Side-chain changes in an antibody Fv against an Enterococcus DUF771 protein

The target was a DUF771 domain-containing protein from Enterococcus.

Target sequence: MATQQIEAKVTIDIPDNLILVERVRLKELEDKEFAGQTFTMKDFSARANRSSTWLKDNILNNPSLIKKLDVENGGWVYYPYSQSDRWLFKSQGLIEFIDNELWKYLRRET

Starting heavy and light chains, each numbered sequentially: VH: QVQLQESGPGLVKPSQTLSLTCSFSGFSLTTFNYAYGWIRQPSGKGLEWLAYINYEDEKYYNPSLKSRLTISKDTSKNQVSLKITSVTAADTAVYFCARARISQLDYWGQGTLVTVSS VL: DIQMTQSTSSLSASVGDRVTITCRASQRLDHFLAWYQQKPGKAVKLLIYYVAVLRSGVPSRFSGSGSGTDYTLTISSLQQEDFATYFCQQQYTKSPTFGQGTKLEIK

In silico complex, binder last:
């Protein structure tokens, strides 16, 4: 049984704030954005809208989280070797934590 | 599997320079946020930190010994070295190398005894 | 430098005992404290880091606690292999320092 078709020419304007991108090219750009990228404490603080002290007290120095977050165990935190060393984070893991986990700690009562 | 092995002279005469080498296996010295250090222990005594060098080649020395210590890192050989100049009997100890992360020394070598004697 | 003090140089205990070893810092450490075990002729072993985080492979009878300047290592049921010397260590500064050690001896 043949399917009926109607052909039409349609012109669709692309808004100034959008562009057409191939799916493969988009994935390539997304992978490059994350590839080799690490975030600093400043980046984490800005994205979480929380001070570095809050993030340390509630997330990074939380004994129940440290093993999970540590890059040596498949996590996303490069823990500093001393107080004065810088904090570094894997970008993808940090973003996923903010999106999926951070809300659990924002609910805490004071 | 991370392993550290110290190599040293065993016996050194007073006033000479003590040279120690730590060889790493199972781990690259270029990895972020690690430091590598030397600790010694005189017989029957506590642990004394000597120096460490981090992944960016920043160097830190025990202030009481700083004038006599030189630490270096060779990433192509995966080795960390320590030199102690003008040794005396007080430098007789077991010398350990160790890897530092998250404010702890997570892997230590077995130690190498260095005796300073005429 | 931050001074680390283990006021007890030795303890005698029996297998099965609960043992607590204390460590005091000359200033607050912001969780940068570790505990080590040393036996004669053996490499030093890290037991606990970040005050209370147990290193993988360390028996659950070991635990750590404390805050500010006062820290403890607890062995809930002492085993024969636990007779050793225990050190606390800070790496809050870039100049790490160790406690003098507490030797745990069989009673």

All structures and binding outcomes described here were computed, not measured.

In round 1, the variant with D to N at heavy position 106 had a predicted affinity similar to that of the starting design. This CDR-H3 aspartate had placed its negative charge near target E72, whereas the neutral asparagine only grazed that residue. Removing a likely repulsion brought no clear benefit, even with new contacts from heavy N33 to the target Y79 backbone and from light F32 to target P80. The starting sequence remained the working design.

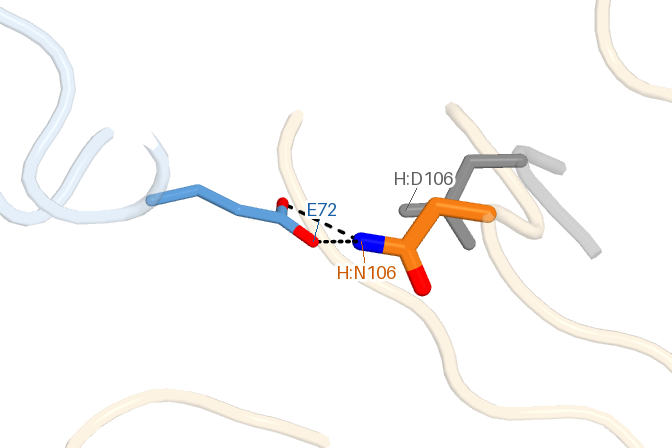
D to N at heavy position 106 is shown near target E72, with the old side chain gray, the new one orange and the target blue. Dashes in these pictures mark polar contacts in a single prediction; the text goes by what most predictions agree on, which may be fewer bonds.

Round 2 made the change I to V at heavy position 102, which neither raised nor lowered predicted affinity. Both residues, in CDR-H3, rested against target Y79 and formed a backbone hydrogen bond with target P80. The extra carbon of isoleucine therefore seemed dispensable, but the working design kept it.

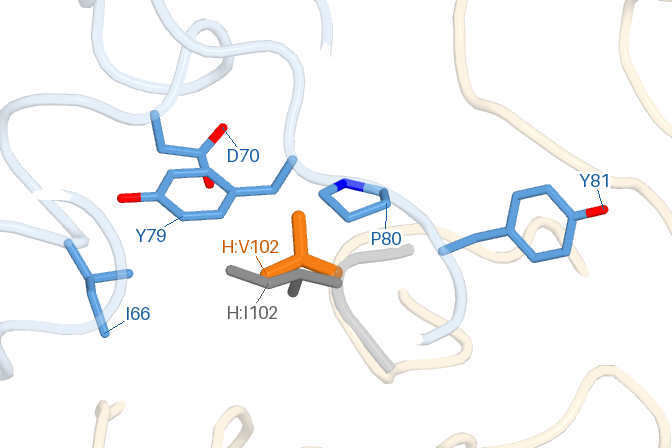
I to V at heavy position 102 is shown with target I66, D70, Y79, P80 and Y81.

In round 3, V to Y at light position 53 hurt predicted binding. The CDR-L2 valine had nestled against I66 and K67 on a target helix. The tyrosine variant could not be placed reliably on the target, so crowding by the larger ring was only a plausible explanation. Valine stayed.

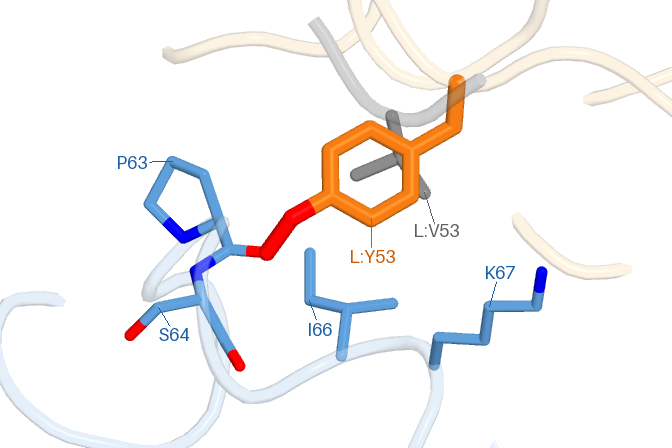
V to Y at light position 53 is shown with target P63, S64, I66 and K67.

The effect of round 4, R to Q at heavy position 101, on modelled binding was negative. This CDR-H3 arginine had formed a salt bridge with target D70 and lain against target E72. The variant's binding geometry was uncertain, but glutamine has no charge with which to complement these acidic residues, which probably accounted for the loss. Arginine was retained.

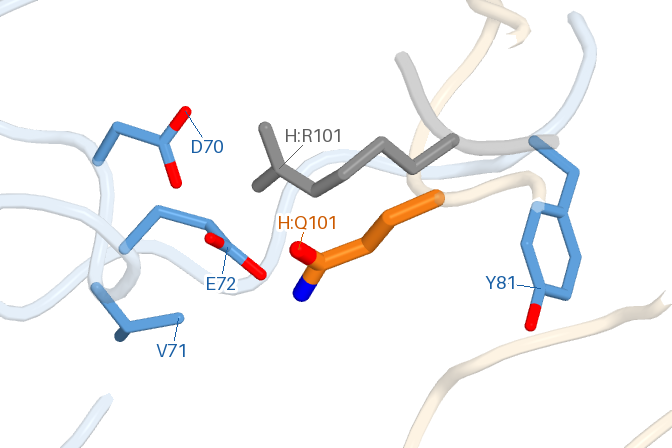
R to Q at heavy position 101 is shown with target D70, V71, E72 and Y81.

Binding after round 5, D to E at light position 30, was predicted to be about unchanged. The CDR-L1 aspartate had made no lasting contact, and the longer glutamate merely brushed target Q83. The position appeared too peripheral for the extra reach to matter, and the change was not kept.

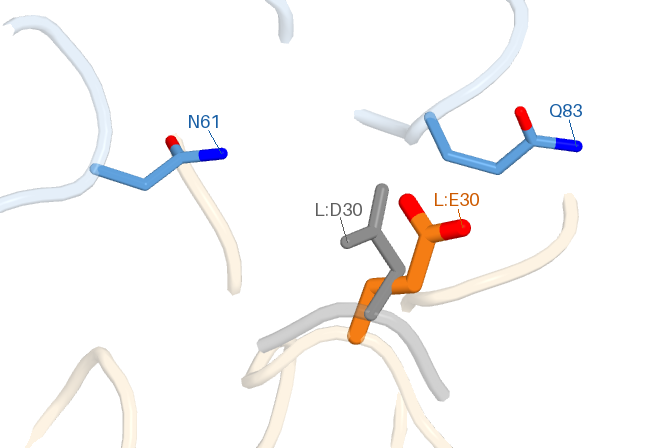
D to E at light position 30 is shown with target N61 and Q83.

Applied in round 6, S to G at heavy position 103 was predicted to benefit binding. Serine and glycine alike made only glancing contact with target P80 and Y81. Elsewhere, heavy T31 settled against target Y78 and light H31 against target N61, while heavy N54 lost its hydrogen bond to target Y81. Glycine takes up less room and permits unusual backbone angles, so it may have let CDR-H3 sit more comfortably. This variant became the working design.

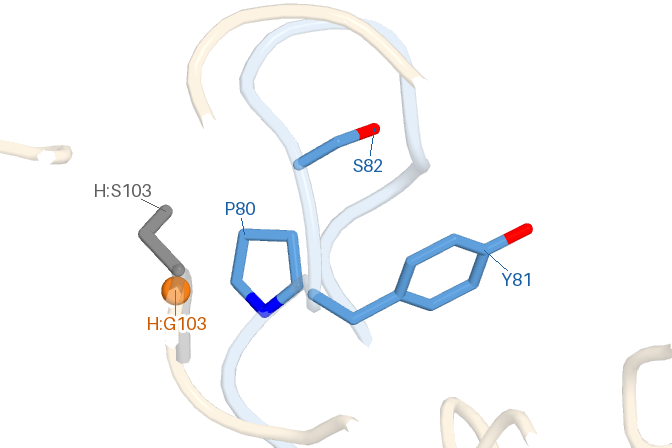
S to G at heavy position 103 is shown with target P80, Y81 and S82.

The round 7 variant, F to Y at light position 32, roughly matched the working design in computed affinity. The CDR-L1 phenylalanine had lain along target Y81, S82 and Q83, and tyrosine preserved the packing with S82 and Q83. Its added hydroxyl found no hydrogen-bonding partner on the target. Either ring seemed adequate, and phenylalanine stayed.

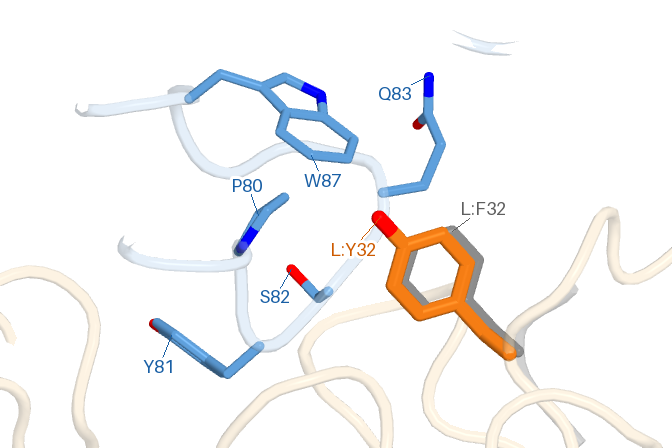
F to Y at light position 32 is shown with target P80, Y81, S82, Q83 and W87.

Round 8 introduced Y to V at heavy position 34, and predicted affinity rose. The CDR-H1 tyrosine had packed against target E72 and hydrogen-bonded to it, whereas valine only skimmed target Y81. With the ring gone, heavy R101 gained a salt bridge to target E72, although heavy T31 lost its packing against target Y78. The smaller residue may have opened the way for a charged partner better suited to the glutamate. Valine was carried forward.

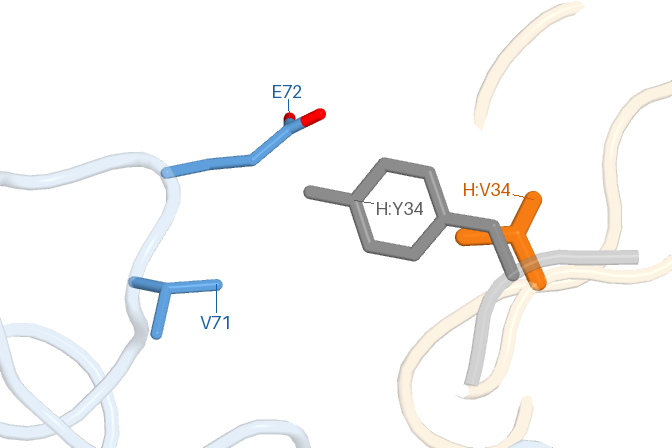
Y to V at heavy position 34 is shown with target V71 and E72.

In round 9, R to S at heavy position 101 severely hurt predicted binding. Arginine by now formed salt bridges with target D70 and E72, and the short, neutral serine kept only a faint contact with target Y81. New hydrogen bonds to that tyrosine, from heavy N54 and the heavy G103 backbone, did not compensate. As with glutamine, the result suggested that the acidic loop needed a positive partner. The change was rejected.

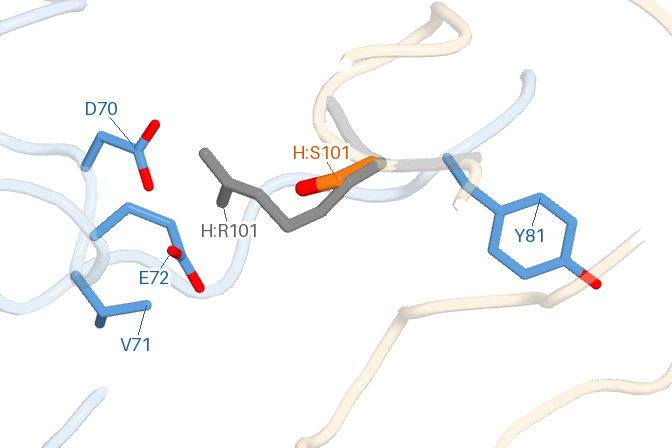
R to S at heavy position 101 is shown with target D70, V71, E72 and Y81.

The effect of round 10, Q to F at heavy position 104, on computed binding was strongly negative. The CDR-H3 glutamine had no persistent target contact, and phenylalanine scarcely reached target Y81. Light Y50 lost its packing against target N61, while heavy N54 gained a hydrogen bond to target Y81. These shifts did not explain so large a loss, though the bulky ring may have disturbed the antibody's own packing. The working design was left as it was.

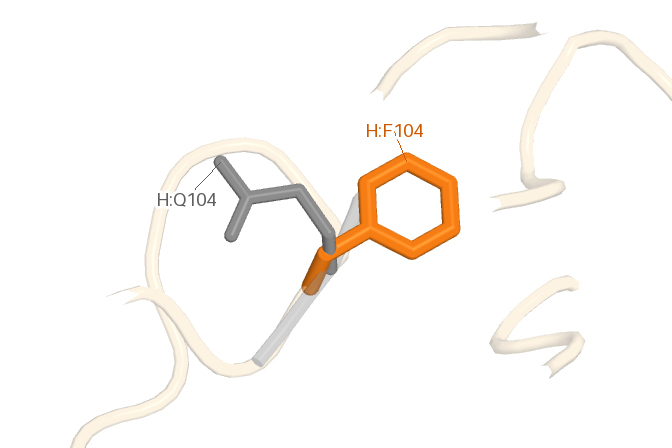
Q to F at heavy position 104 is shown, with no target residue close enough to draw.

Binding after round 11, Y to R at heavy position 55, was expected to be much the same. The CDR-H2 tyrosine had only brushed target D85, R86 and L88, and arginine found no stable partner despite the nearby aspartate. Heavy N54 and light Q91 lost contacts with target Y81, as did light K94 with target S84, without evident cost. Tyrosine remained.

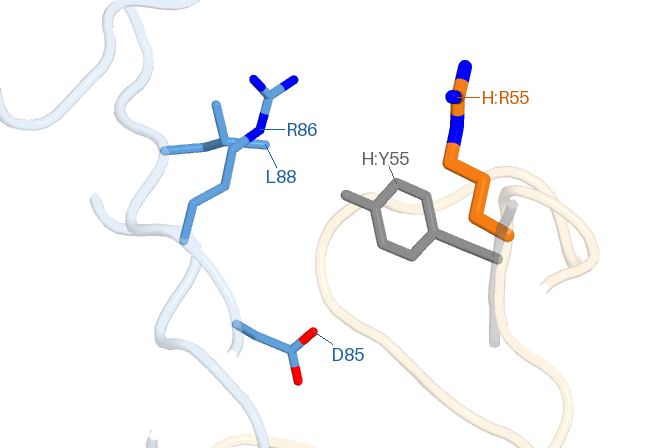
Y to R at heavy position 55 is shown with target D85, R86 and L88.

Applied in round 12, N to M at heavy position 33 was predicted to be detrimental to binding. The CDR-H1 asparagine had hydrogen-bonded to the backbone of target Y78 and R86 and packed against Y78 and P80. Methionine offered only packing, against target Y78, R86 and L88. Heavy F32 also lost its contact with target T38, though heavy N54 gained a hydrogen bond to target Y81. The target backbone here probably preferred a polar partner, and asparagine was kept.

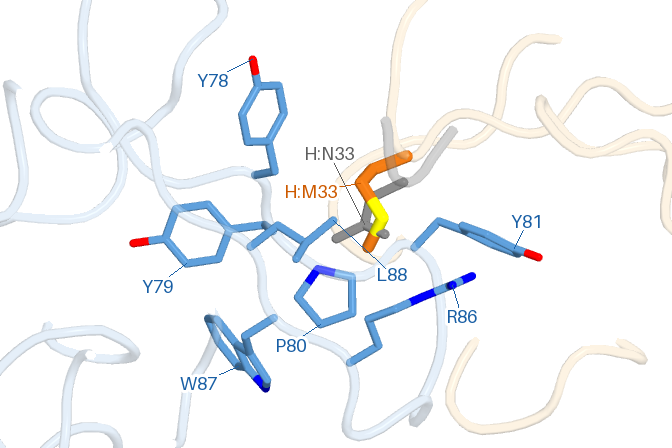
N to M at heavy position 33 is shown with target Y78, Y79, P80, Y81, R86, W87 and L88.

The round 13 variant, N to D at heavy position 54, had higher predicted affinity than the working design. The CDR-H2 asparagine had simply rested against target Y81, and aspartate kept that contact while adding a hydrogen bond. A carboxylate is a strong acceptor for a tyrosine hydroxyl, which may explain its advantage over the similarly shaped amide, whose bond had come and gone between variants. Aspartate entered the working design.

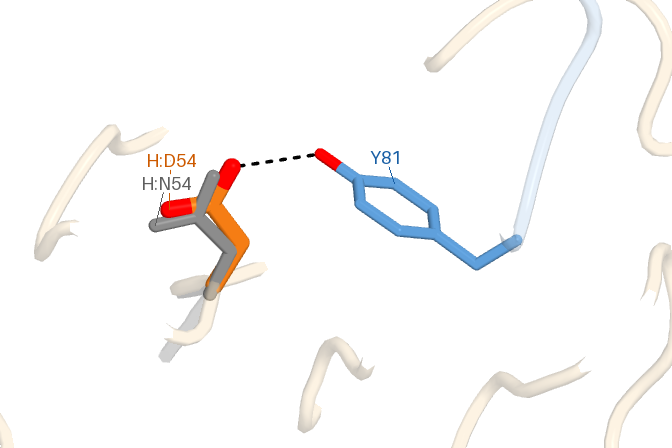
N to D at heavy position 54 is shown with target Y81.

Round 14 combined Q to S at heavy position 104 with K to A at light position 94, and predicted affinity was raised. At heavy 104, old and new residues alike just grazed target Y81. In CDR-L3, lysine had packed against target Y81 and hydrogen-bonded to target S82, whereas alanine lightly touched target S82 and S84. Heavy N33 and Y55 gained hydrogen bonds to target D85, while heavy N33 lost its packing with target P80 and light Y50 its hydrogen bond to target N61. Smaller side chains may have let the target loop settle differently, but neither change could be credited alone. Both were kept.

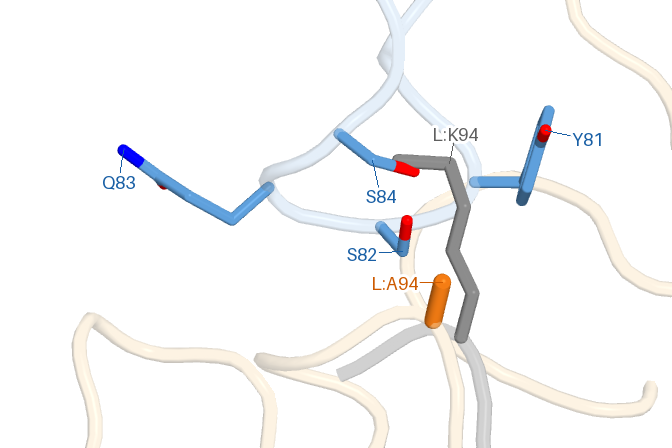
K to A at light position 94 is shown with target Y81, S82, Q83 and S84.

In round 15, A to Y at heavy position 35 together with R to E at heavy position 101 greatly hurt predicted binding. The CDR-H1 alanine had fitted against target Y81, and the arginine had paired with target D70 and E72. No dependable bound structure emerged for the variant. Glutamate would probably be repelled by the acidic loop, and tyrosine might crowd target Y81, but their effects could not be separated. Neither was adopted.

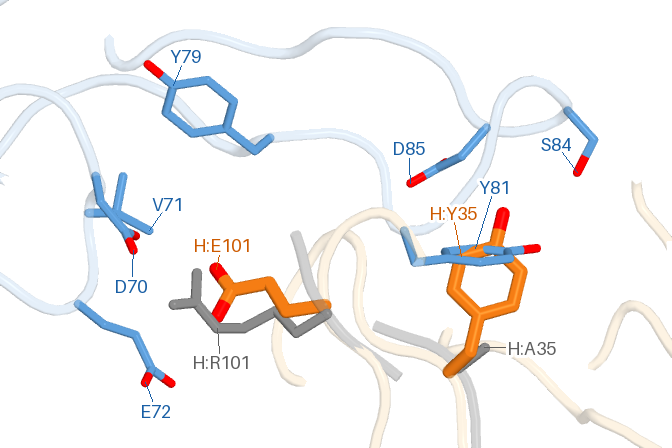
A to Y at heavy position 35 and R to E at heavy position 101 are laid onto the earlier design's pose, with target D70, V71, E72, Y79, Y81, S84 and D85.

The best design overall was that of round 14, carrying heavy V34, D54, G103 and S104 and light A94. It was predicted to bind far better than the starting design, and its interface was modelled with confidence.

Final sequences: VH: QVQLQESGPGLVKPSQTLSLTCSFSGFSLTTFNVAYGWIRQPSGKGLEWLAYIDYEDEKYYNPSLKSRLTISKDTSKNQVSLKITSVTAADTAVYFCARARIGSLDYWGQGTLVTVSS VL: DIQMTQSTSSLSASVGDRVTITCRASQRLDHFLAWYQQKPGKAVKLLIYYVAVLRSGVPSRFSGSGSGTDYTLTISSLQQEDFATYFCQQQYTASPTFGQGTKLEIK

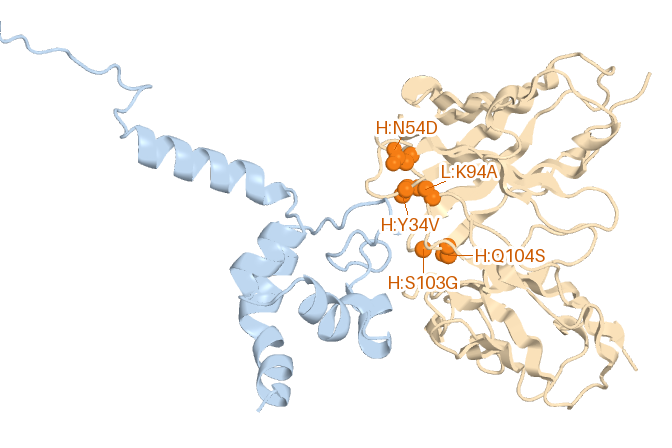
The whole final complex is shown with the target pale blue, the binder pale orange and the side chains that differ from the start as orange spheres.

Taken together, the predictions favored a long, positive side chain at heavy 101 facing target D70 and E72, with heavy R99 also pairing with E72 and a compact valine at heavy 34. Around target Y81 they favored a hydrogen-bond acceptor, aspartate, at heavy 54, glycine at heavy 103 and, as a pair, small residues at heavy 104 and light 94. Heavy 33 was better served by an amide able to bond to the target backbone than by methionine.

The rest of the modelled interface rested on aromatic packing from heavy F32 and light F32, Y50 and Y92, aliphatic packing from heavy A35, heavy I102 and light V53, and a salt bridge from heavy E56 to target R86, although several of these positions were never varied. The predictions argued against removing the positive charge at heavy 101, giving up the hydrogen bonds at heavy 33, or placing a large aromatic ring at heavy 104 or light 53.